The starting design was an antibody Fv directed at the divalent-cation tolerance protein CutA from Chlamydiota.

Target sequence: MSGEMIEIHWTSGSLDEARRISRYLVQERYVACAQIIPWVESIYMWDNKLETAQESKIIFKTRAENYDKIKTAIEQNCKYEVPEITWVKIDGGNKSYMDWLQASTFVEALSH

Starting Fv: VH: EVQLVESGGGLVQPGGSLRLSCAASGYTFSKYYIHWVRQAPGKGLEWIGGIDLRNGNIIFSPKFKGRFTISADTSKNTAYLQMNSLRAEDTAVYYCARAVTYSLMDYWGQGTLVTVSS VL: DIQMTQSPSSLSASVGDRVTITCRASSSDGVIGIHWYQQKPGKAPKLLIYSTDSLYSGVPSRFSGSRSGTDFTLTISSLQPEDFATYYCQQGADYITFGQGTKVEIK

Folding the sequences together gives this model.
């Protein structure tokens, strides 16, 4: 999994929360970028009831190594008890963008 | 090895000006932040401001905006803190620190002392 | 304008003691994660813990960080002679601010 690039999907209950947490993750280089879709409508079954919610969807581009830190930061700071924080592998992309993605993310070097 | 060396400190009269230098080595200077942090004698750490050397963007603590300026010369791997209209309360050890992310200051210089006294 | 308040301001402890230092943010909405630094007299600060609970390379495992609500905690599980120092927390949500410091002294 080392060196793999992933796309993380996070659903937030509010745009303000989405912006605040996304700014932190970008500034601390846990993600290269955060793409915020400010309005999505989610339809799903919860506790045997059909639910409809208006939410924000955030897509992060980052290294697989950063997932656990990103998950923890979101869980500790978001209002939802069980937020969506899922990921898919990025199997390919244009070289210049993929190089930028890797260069823009933090990984602590052991003895740099 | 990563090293940061501050210089340019010394004794200066109130109202005077001083430019501090932070010479960096052992890493790719243009890929990181440099922050300036000061510490008055017997006091805690106080962030002044920083520069993102990837793009040249500068951010200051609101307390210091106007009297202090930050710049860098990437050809010399050196960041600068220009301090104007100095006051006695500006007496402190001034550190530069590399930050690998905006706020994560992983390497610090040893500091340079600025004394503002008549 | 986020302020970080550390408690205690100082403490006395013996080698082998468990030491806990707390850092509280003035606004719960603005602080997502913090860093901890150690500073010995006459020396520059050194990074210990980043992003709340990640141990920086080369830092002994007796140091740990955690969070409960708006309180961030640095713990030294078994205090060693070289741990007598001043500890600072730091946030960077917008402007960077440090806590006022906690001095750990020999009892």
């Amino acid at each position: 999994m080392s060196g793999e690039m992933i796309e993380i999907h996070w659903t937030s209950g509010s745009l303000d929360e989405a912006r605040r947490i996304s700014r932190y993750l970008v500034q601390e280089r846990y993600v290269a970028c955060a793409q915020i879709i400010p309005w999505v409508e989610s339809i799903y079954m919860w506790d045997n009831k059909l639910e409809t919610a208006q939410e924000s969807k955030i897509i992060f581009k980052t290294r697989a190594e950063n997932y656990d830190k990103i998950k923890t930061a979101i869980e500790q700071n978001c209002k939802y008890e069980v937020p969506e924080i899922t990921w898919v592998k990025i199997d390919g992309g244009n070289k210049s963008y993929m190089d930028w993605l890797q260069a823009s993310t933090f990984v602590e070097a052991l003895s740099h | 090895e990563v090293q940061l060396v501050e210089s340019g400190g010394g004794l200066v009269q109130p109202g005077g000006s001083l430019r501090l230098s932070c010479a960096a080595s052992g890493y790719t200077f243009s890929k990181y932040y440099i922050h300036w942090v000061r510490q008055a004698p017997g006091k805690g750490l106080e962030w002044i401001g920083g520069i993102d050397l990837r793009n040249g963007n500068i951010i200051f603590s609101p307390k210091f905006k106007g009297r202090f300026t930050i710049s860098a010369d990437t050809s010399k791997n050196t960041a600068y803190l220009q301090m104007n209209s100095l006051r006695a309360e500006d007496t402190a050890v001034y550190y530069c620190a590399r930050a690998v992310t905006y706020s994560l200051m992983d390497y610090w210089g040893q500091g340079t002392l600025v004394t503002v006294s008549s | 304008d986020i302020q970080m308040t550390q408690s205690p301001s100082s403490l006395s402890a013996s080698v082998g003691d468990r030491v806990t230092i707390t850092c509280r943010a003035s606004s719960s909405d603005g602080v997502i994660g913090i860093h901890w630094y150690q500073q010995k007299p006459g020396k520059a600060p050194k990074l210990l813990i980043y992003s709340t609970d990640s141990l920086y390379s080369g830092v002994p495992s007796r140091f740990s960080g955690s969070r409960s609500g708006t309180d961030f905690t640095l713990t030294i599980s078994s205090l060693q002679p070289e741990d007598f120092a001043t500890y600072y927390c730091q946030q960077g949500a917008d402007y960077i601010t440090f806590g006022q410091g906690t001095k750990v002294e020999i009892k």

Every structure and outcome here was computed, and none came from an assay. Numbering runs sequentially along each chain. Binder residues are marked VH or VL, and unmarked residues belong to CutA.

The third VH loop lay against Gln27, Glu28, Arg29 and Phe106. The first VL loop reached the helical residues Arg20, Tyr24 and Asn77, while the region around the second met Tyr30, Lys69 and Glu108. Each variant was built on the best design so far, the template, which began as this Fv.

## VL position 32

With VL I32L, predicted binding came out weaker than for the template. Like the isoleucine, leucine packed against Tyr24 and Asn77 and kept a backbone hydrogen bond to Asn77. It even reached Ile21, so the contacts did not explain the loss.

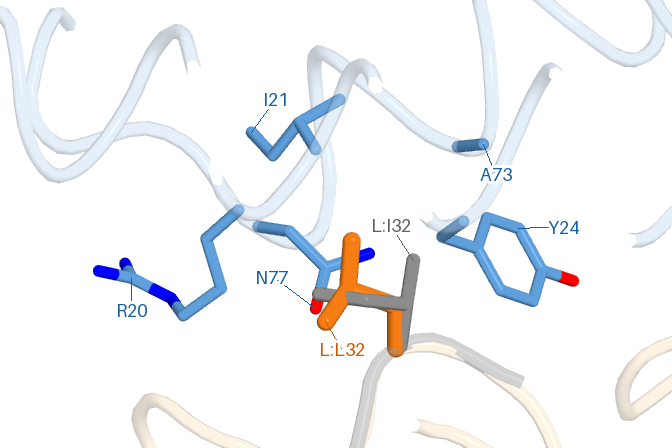
VL I32L near Arg20, Ile21, Tyr24 and Asn77, with the old side chain gray, the new one orange and target residues blue. Dashes in these pictures mark polar contacts in a single prediction; some don't hold up in repeat predictions, and the text doesn't count them.

## VL positions 32, 33 and 54

VL I32F/G33S/S54N was expected to lower affinity sharply. In the template, VL Gly33 grazed Tyr24 and VL Ser54 hydrogen-bonded to Lys69. The variant had no reliable pose, though enlarging neighboring residues beside Tyr24 may have crowded the loop.

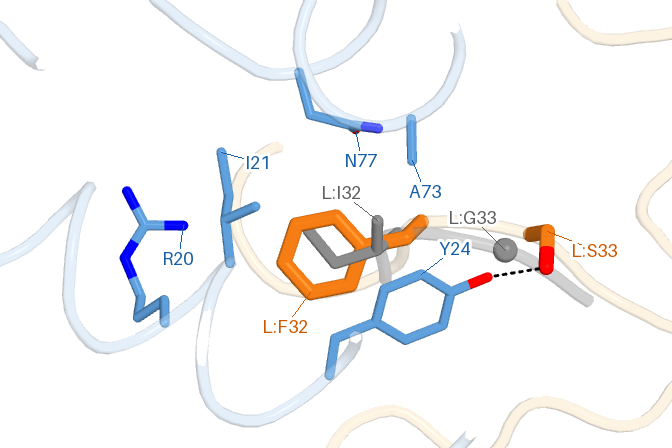
VL I32F/G33S near Ile21, Tyr24 and Asn77.

## VL position 31

The modelled grip of the VL V31F variant loosened greatly. Valine had only brushed Asn77, and with phenylalanine the Fv could not be placed with confidence. Perhaps the ring disturbed the loop carrying VL Ile32.

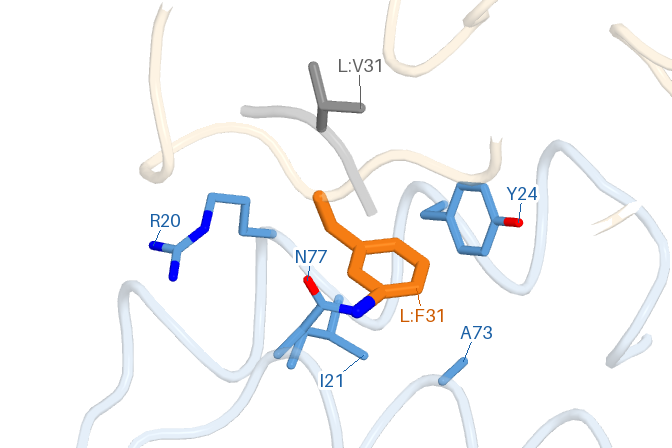
VL V31F near Arg20, Tyr24 and Asn77.

## VH 103 and VL 33

VH S103K with VL G33I, compared with the template, was predicted to reduce affinity severely. The pair removed a serine hydrogen-bonded to Glu28 and replaced the glycine beside Tyr24 with a branched residue. No dependable pose emerged, and either mutation could have been responsible.

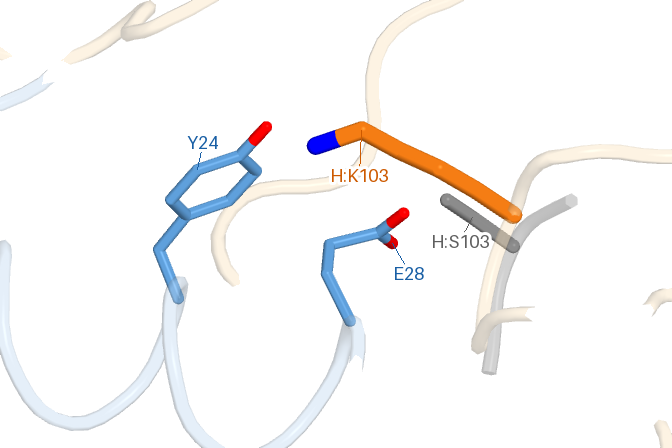
VH S103K near Tyr24 and Glu28.

## VH 54 and VL 93

With VH R54W and VL A93Y, computed binding about equalled the template's. Tryptophan removed a positive charge near Arg29, but also the packing there, and only skimmed Ser104. Where alanine had grazed Arg23 and Gln27, tyrosine made backbone hydrogen bonds to both and packed against Arg20 and Arg23. Gains and losses may have cancelled, and the template stayed.

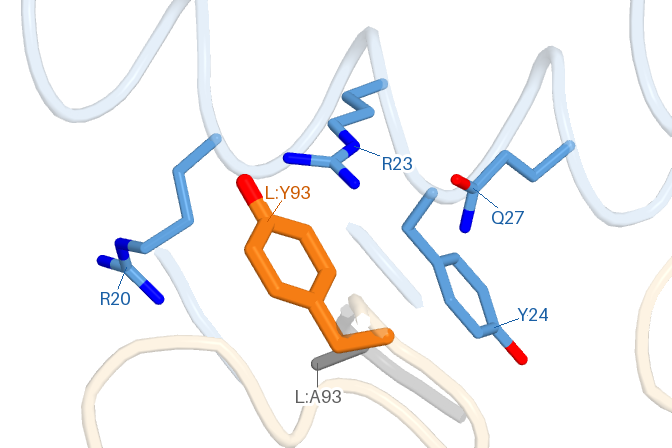
VL A93Y near Arg20, Arg23 and Gln27.

## VH 102 and 103, VL 50

VH Y102N/S103L with VL Y50W was expected to lower affinity. Asparagine kept the backbone hydrogen bond to Gln27 but lost the ring's packing. Leucine lay against Glu28, unable to bond as serine had. Tryptophan traded tyrosine's hydrogen bond and packing at Glu108 for packing on Lys69. Depriving both glutamates of hydroxyl partners plausibly contributed.

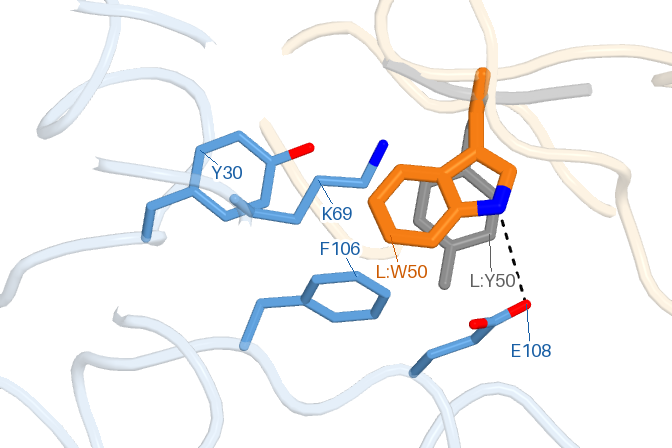
VL Y50W near Lys69 and Glu108.

## VL position 32 again

The predicted grip of the VL I32F variant loosened. The ring extended its packing to Arg20 and Ile21, and VL Asp29 gained a salt bridge to Arg20, but the backbone bond to Asn77 disappeared, as did VH Arg54's packing on Arg29. Since leucine also fell short, isoleucine's branched shape probably mattered. The loss was milder than with VL I32F/G33S/S54N, implicating at least one of those other mutations.

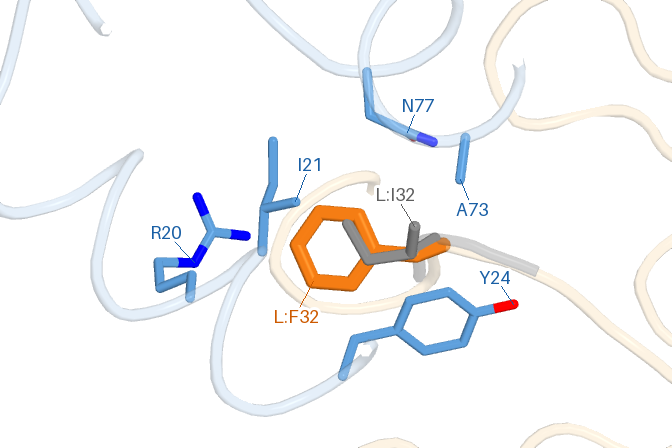
VL I32F near Arg20, Ile21, Tyr24 and Asn77.

## VH 103, VL 50 and 54

VH S103R with VL Y50V/S54N was predicted to reduce affinity. Arginine turned the hydrogen bond with Glu28 into a salt bridge, and asparagine preserved the bond to Lys69. Valine, however, left Glu108 for Ala109. Pairing opposite charges was apparently not enough to carry this combination.

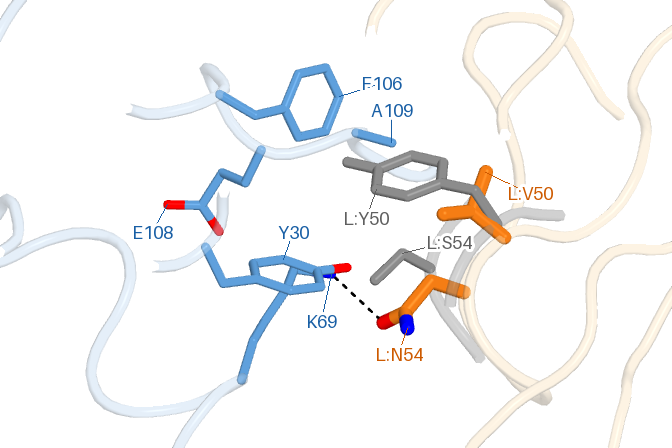
VL Y50V/S54N near Lys69, Glu108 and Ala109.

## VL positions 30 and 92

With VL G30L/G92F, predicted binding came out stronger, and this variant became the template. Both glycines had made little or no contact. Leucine just reached Arg20, while phenylalanine packed against Tyr24 and Glu28 and bonded to Gln27 through its backbone. Filling this space seemingly outweighed the loss of VH Lys31 and VH Arg54 contacts with Arg29, and of VH Tyr102's backbone bond to Gln27. Neither mutation was tried alone.

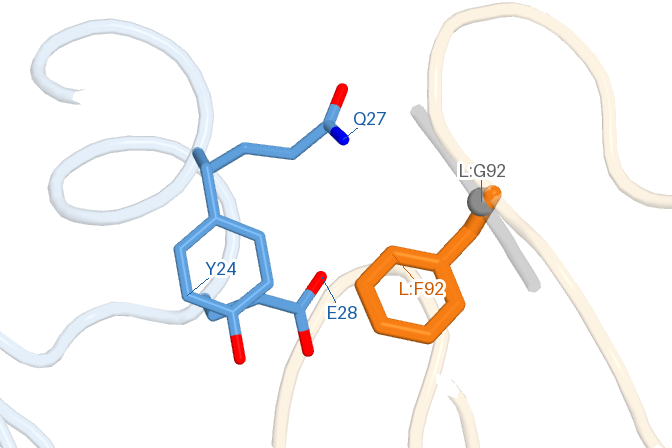
VL G92F near Tyr24, Gln27 and Glu28.

## VH 103 and VL 56

VH S103L with VL Y56H was expected to lower affinity drastically. Leucine could not supply serine's hydrogen bond to Glu28, and histidine replaced a tyrosine that by now only skimmed Ser111. With no trustworthy pose, the cause remained uncertain.

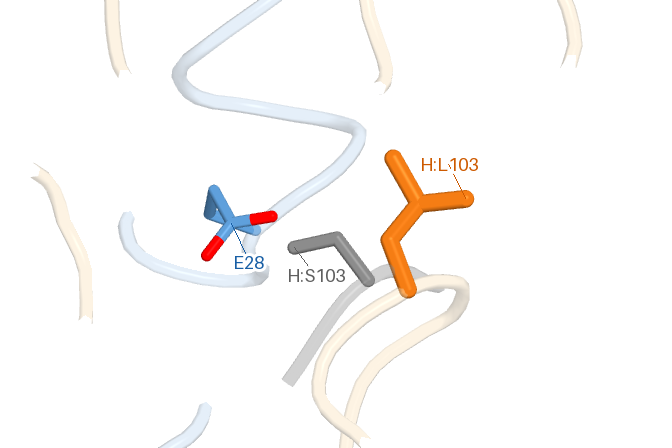
VH S103L beside Glu28.

## VL positions 29, 50 and 51

The computed grip of the VL D29F/Y50R/S51M variant loosened. Phenylalanine lost aspartate's backbone bond to Arg20. Arginine abandoned tyrosine's partners, Lys69 and Glu108, and bonded to Tyr30 and the Glu28 backbone. Methionine packed against Tyr24 and Tyr30, where serine had made hydrogen bonds. The pose shifted and VL Phe92 lost its bond to Gln27, suggesting that the original polar contacts had helped position the Fv.

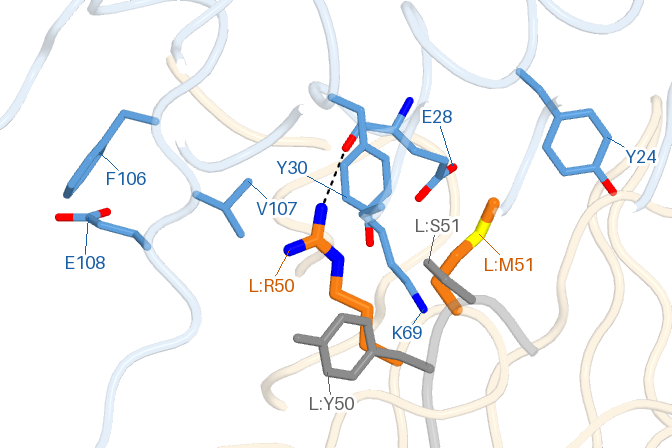
VL Y50R/S51M near Tyr24, Tyr30, Lys69 and Glu108.

## VH 104 and VL 29

VH L104I with VL D29E was predicted to preserve affinity, and was not carried forward. Isoleucine packed against Leu110, whereas leucine had grazed Glu28 and Phe106, and glutamate retained the backbone bond to Arg20. Added packing on Val107 and Leu110 may have offset VL Phe92's lost bond to Gln27.

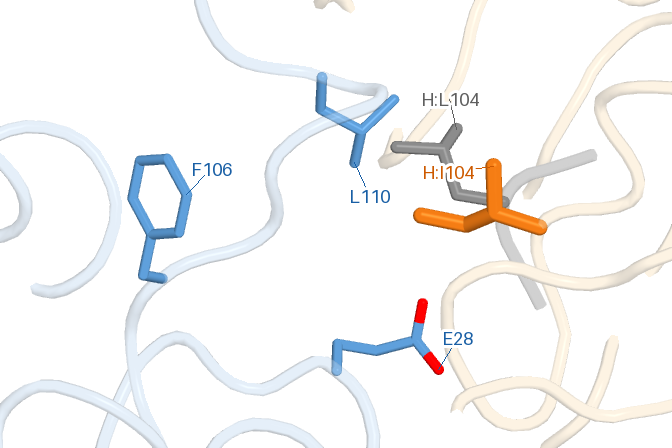
VH L104I near Phe106 and Leu110.

## VH 103 and 106, VL 56

With VH S103K/D106Q and VL Y56H, modelled binding came out far weaker, with no credible pose. VH Asp106 and VL Tyr56 had only brushed Ser111, whereas VH Ser103 had bonded to Glu28. Every variant replacing that serine had fared worse, hinting that a small hydroxyl suited the site, though it was never mutated alone.

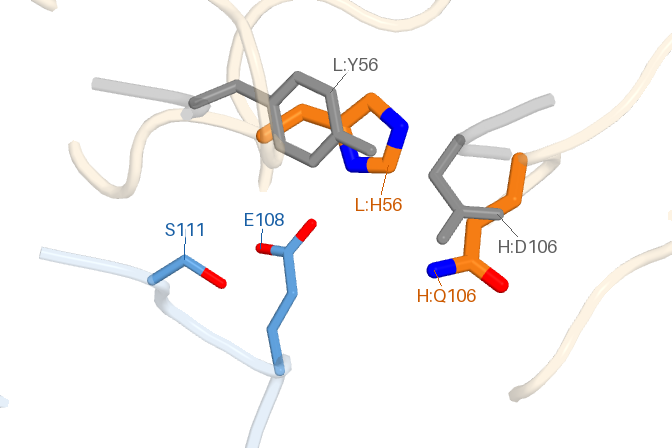
VL Y56H and VH D106Q near Glu108 and Ser111.

## VH position 100

VH V100P was expected to raise affinity, and it joined the template. Proline kept valine's backbone bond to Arg29 and packing on Phe106, and also reached Ser111. VH Tyr32 gained a bond to the Ser111 backbone, and packing returned at Arg29 and Glu108, although VL Ser54 released Lys69. Proline restricts backbone motion, so it may have steadied the loop in a favorable shape.

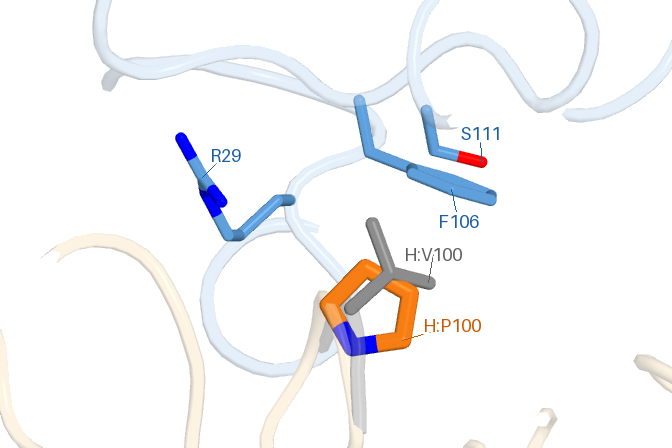
VH V100P near Arg29, Phe106 and Ser111.

## VL position 93

The predicted grip of the VL A93Q variant neither tightened nor loosened. Alanine had no steady contact, while glutamine hydrogen-bonded to the Arg20 backbone. Nearby packing grew and VH Tyr102 regained its bond to Gln27, yet these additions brought no clear benefit. The template was unchanged.

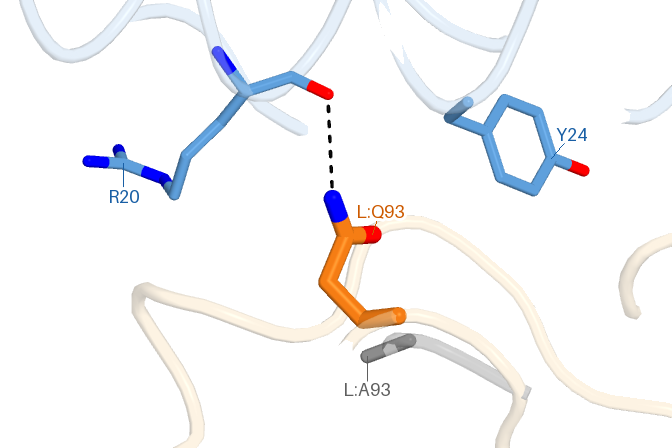
VL A93Q near Arg20 and Tyr24.

## VH 55 and 57, VL 93

VH N55H/N57S with VL A93Q was predicted to enhance affinity, and all three mutations entered the template. Glutamine again bonded to the Arg20 backbone, and VH Tyr102 to Gln27. VH Pro100 gained packing on Val107 and Ala109, while bonds to Ser111 and VH Arg54's packing on Arg29 were lost. Neither VH 55 nor VH 57 steadily touched CutA, before or after. Since glutamine alone was neutral, the VH mutations presumably helped indirectly, perhaps only in its company.

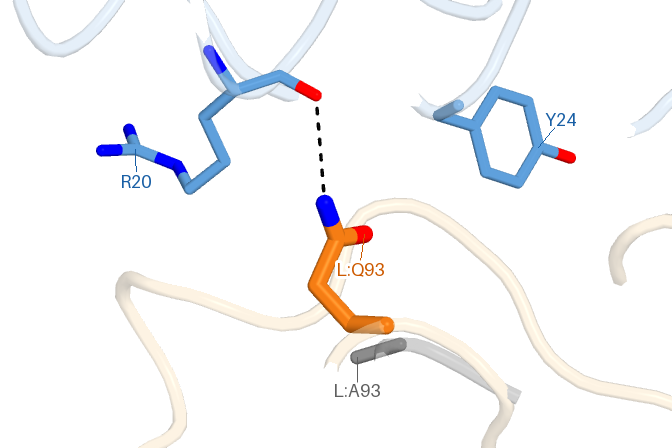
VL A93Q near Arg20 and Tyr24.

## VL positions 30, 31 and 54

With VL L30I/V31N/S54G, computed binding came out much weaker. Isoleucine lost leucine's packing on Arg20, and asparagine, like valine, merely grazed Asn77. Glycine could not keep serine's bond to Lys69, present again in this template, and VL Ser51 stopped packing on Tyr30. Weakening two VL loops together probably explained the drop.

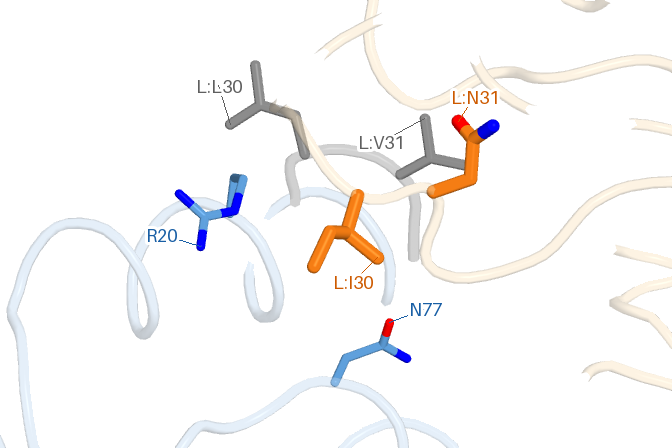
VL L30I/V31N near Arg20 and Asn77.

## The design and its target

The best design carried VH N55H/N57S/V100P and VL G30L/G92F/A93Q. It was predicted to bind far more strongly than the starting Fv, with a confidently modelled interface.

Final Fv: VH: EVQLVESGGGLVQPGGSLRLSCAASGYTFSKYYIHWVRQAPGKGLEWIGGIDLRHGSIIFSPKFKGRFTISADTSKNTAYLQMNSLRAEDTAVYYCARAPTYSLMDYWGQGTLVTVSS VL: DIQMTQSPSSLSASVGDRVTITCRASSSDLVIGIHWYQQKPGKAPKLLIYSTDSLYSGVPSRFSGSRSGTDFTLTISSLQPEDFATYYCQQFQDYITFGQGTKVEIK

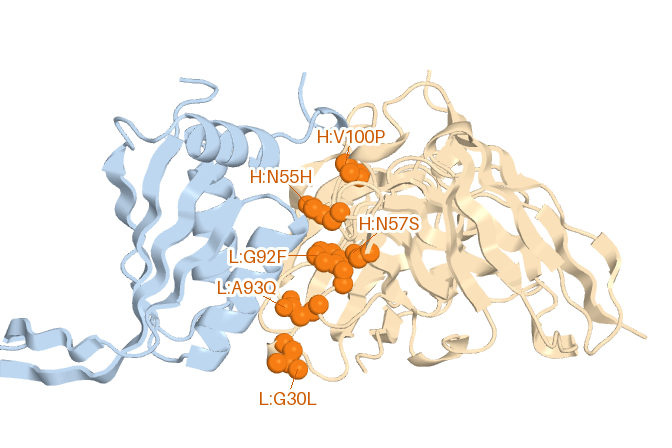
The final complex, with CutA pale blue, the Fv pale orange and side chains that differ from the start as orange spheres.

The predictions favored hydrophobic packing along the helix bearing Arg20, Ile21 and Tyr24: isoleucine at VL 32, with leucine at VL 30 and phenylalanine at VL 92. They also favored proline at VH 100, against Val107 and Ala109. Around this packing, the best design kept hydroxyl partners: VH Thr101 and VH Ser103 for Glu28, VL Ser51 for Tyr30, and VL Ser54 for Lys69. Backbone bonds tied VH Tyr102 to Gln27, VL Asp29 to Arg20 and VL Ile32 to Asn77.

The predictions disfavored leucine or phenylalanine at VL 32 and a bulky ring at VL 31. Enlarging VH Ser103 or VL Gly33, or replacing VL Tyr50, also looked risky, though that evidence came only from combined mutations. Extra contacts alone did not ensure stronger predicted binding.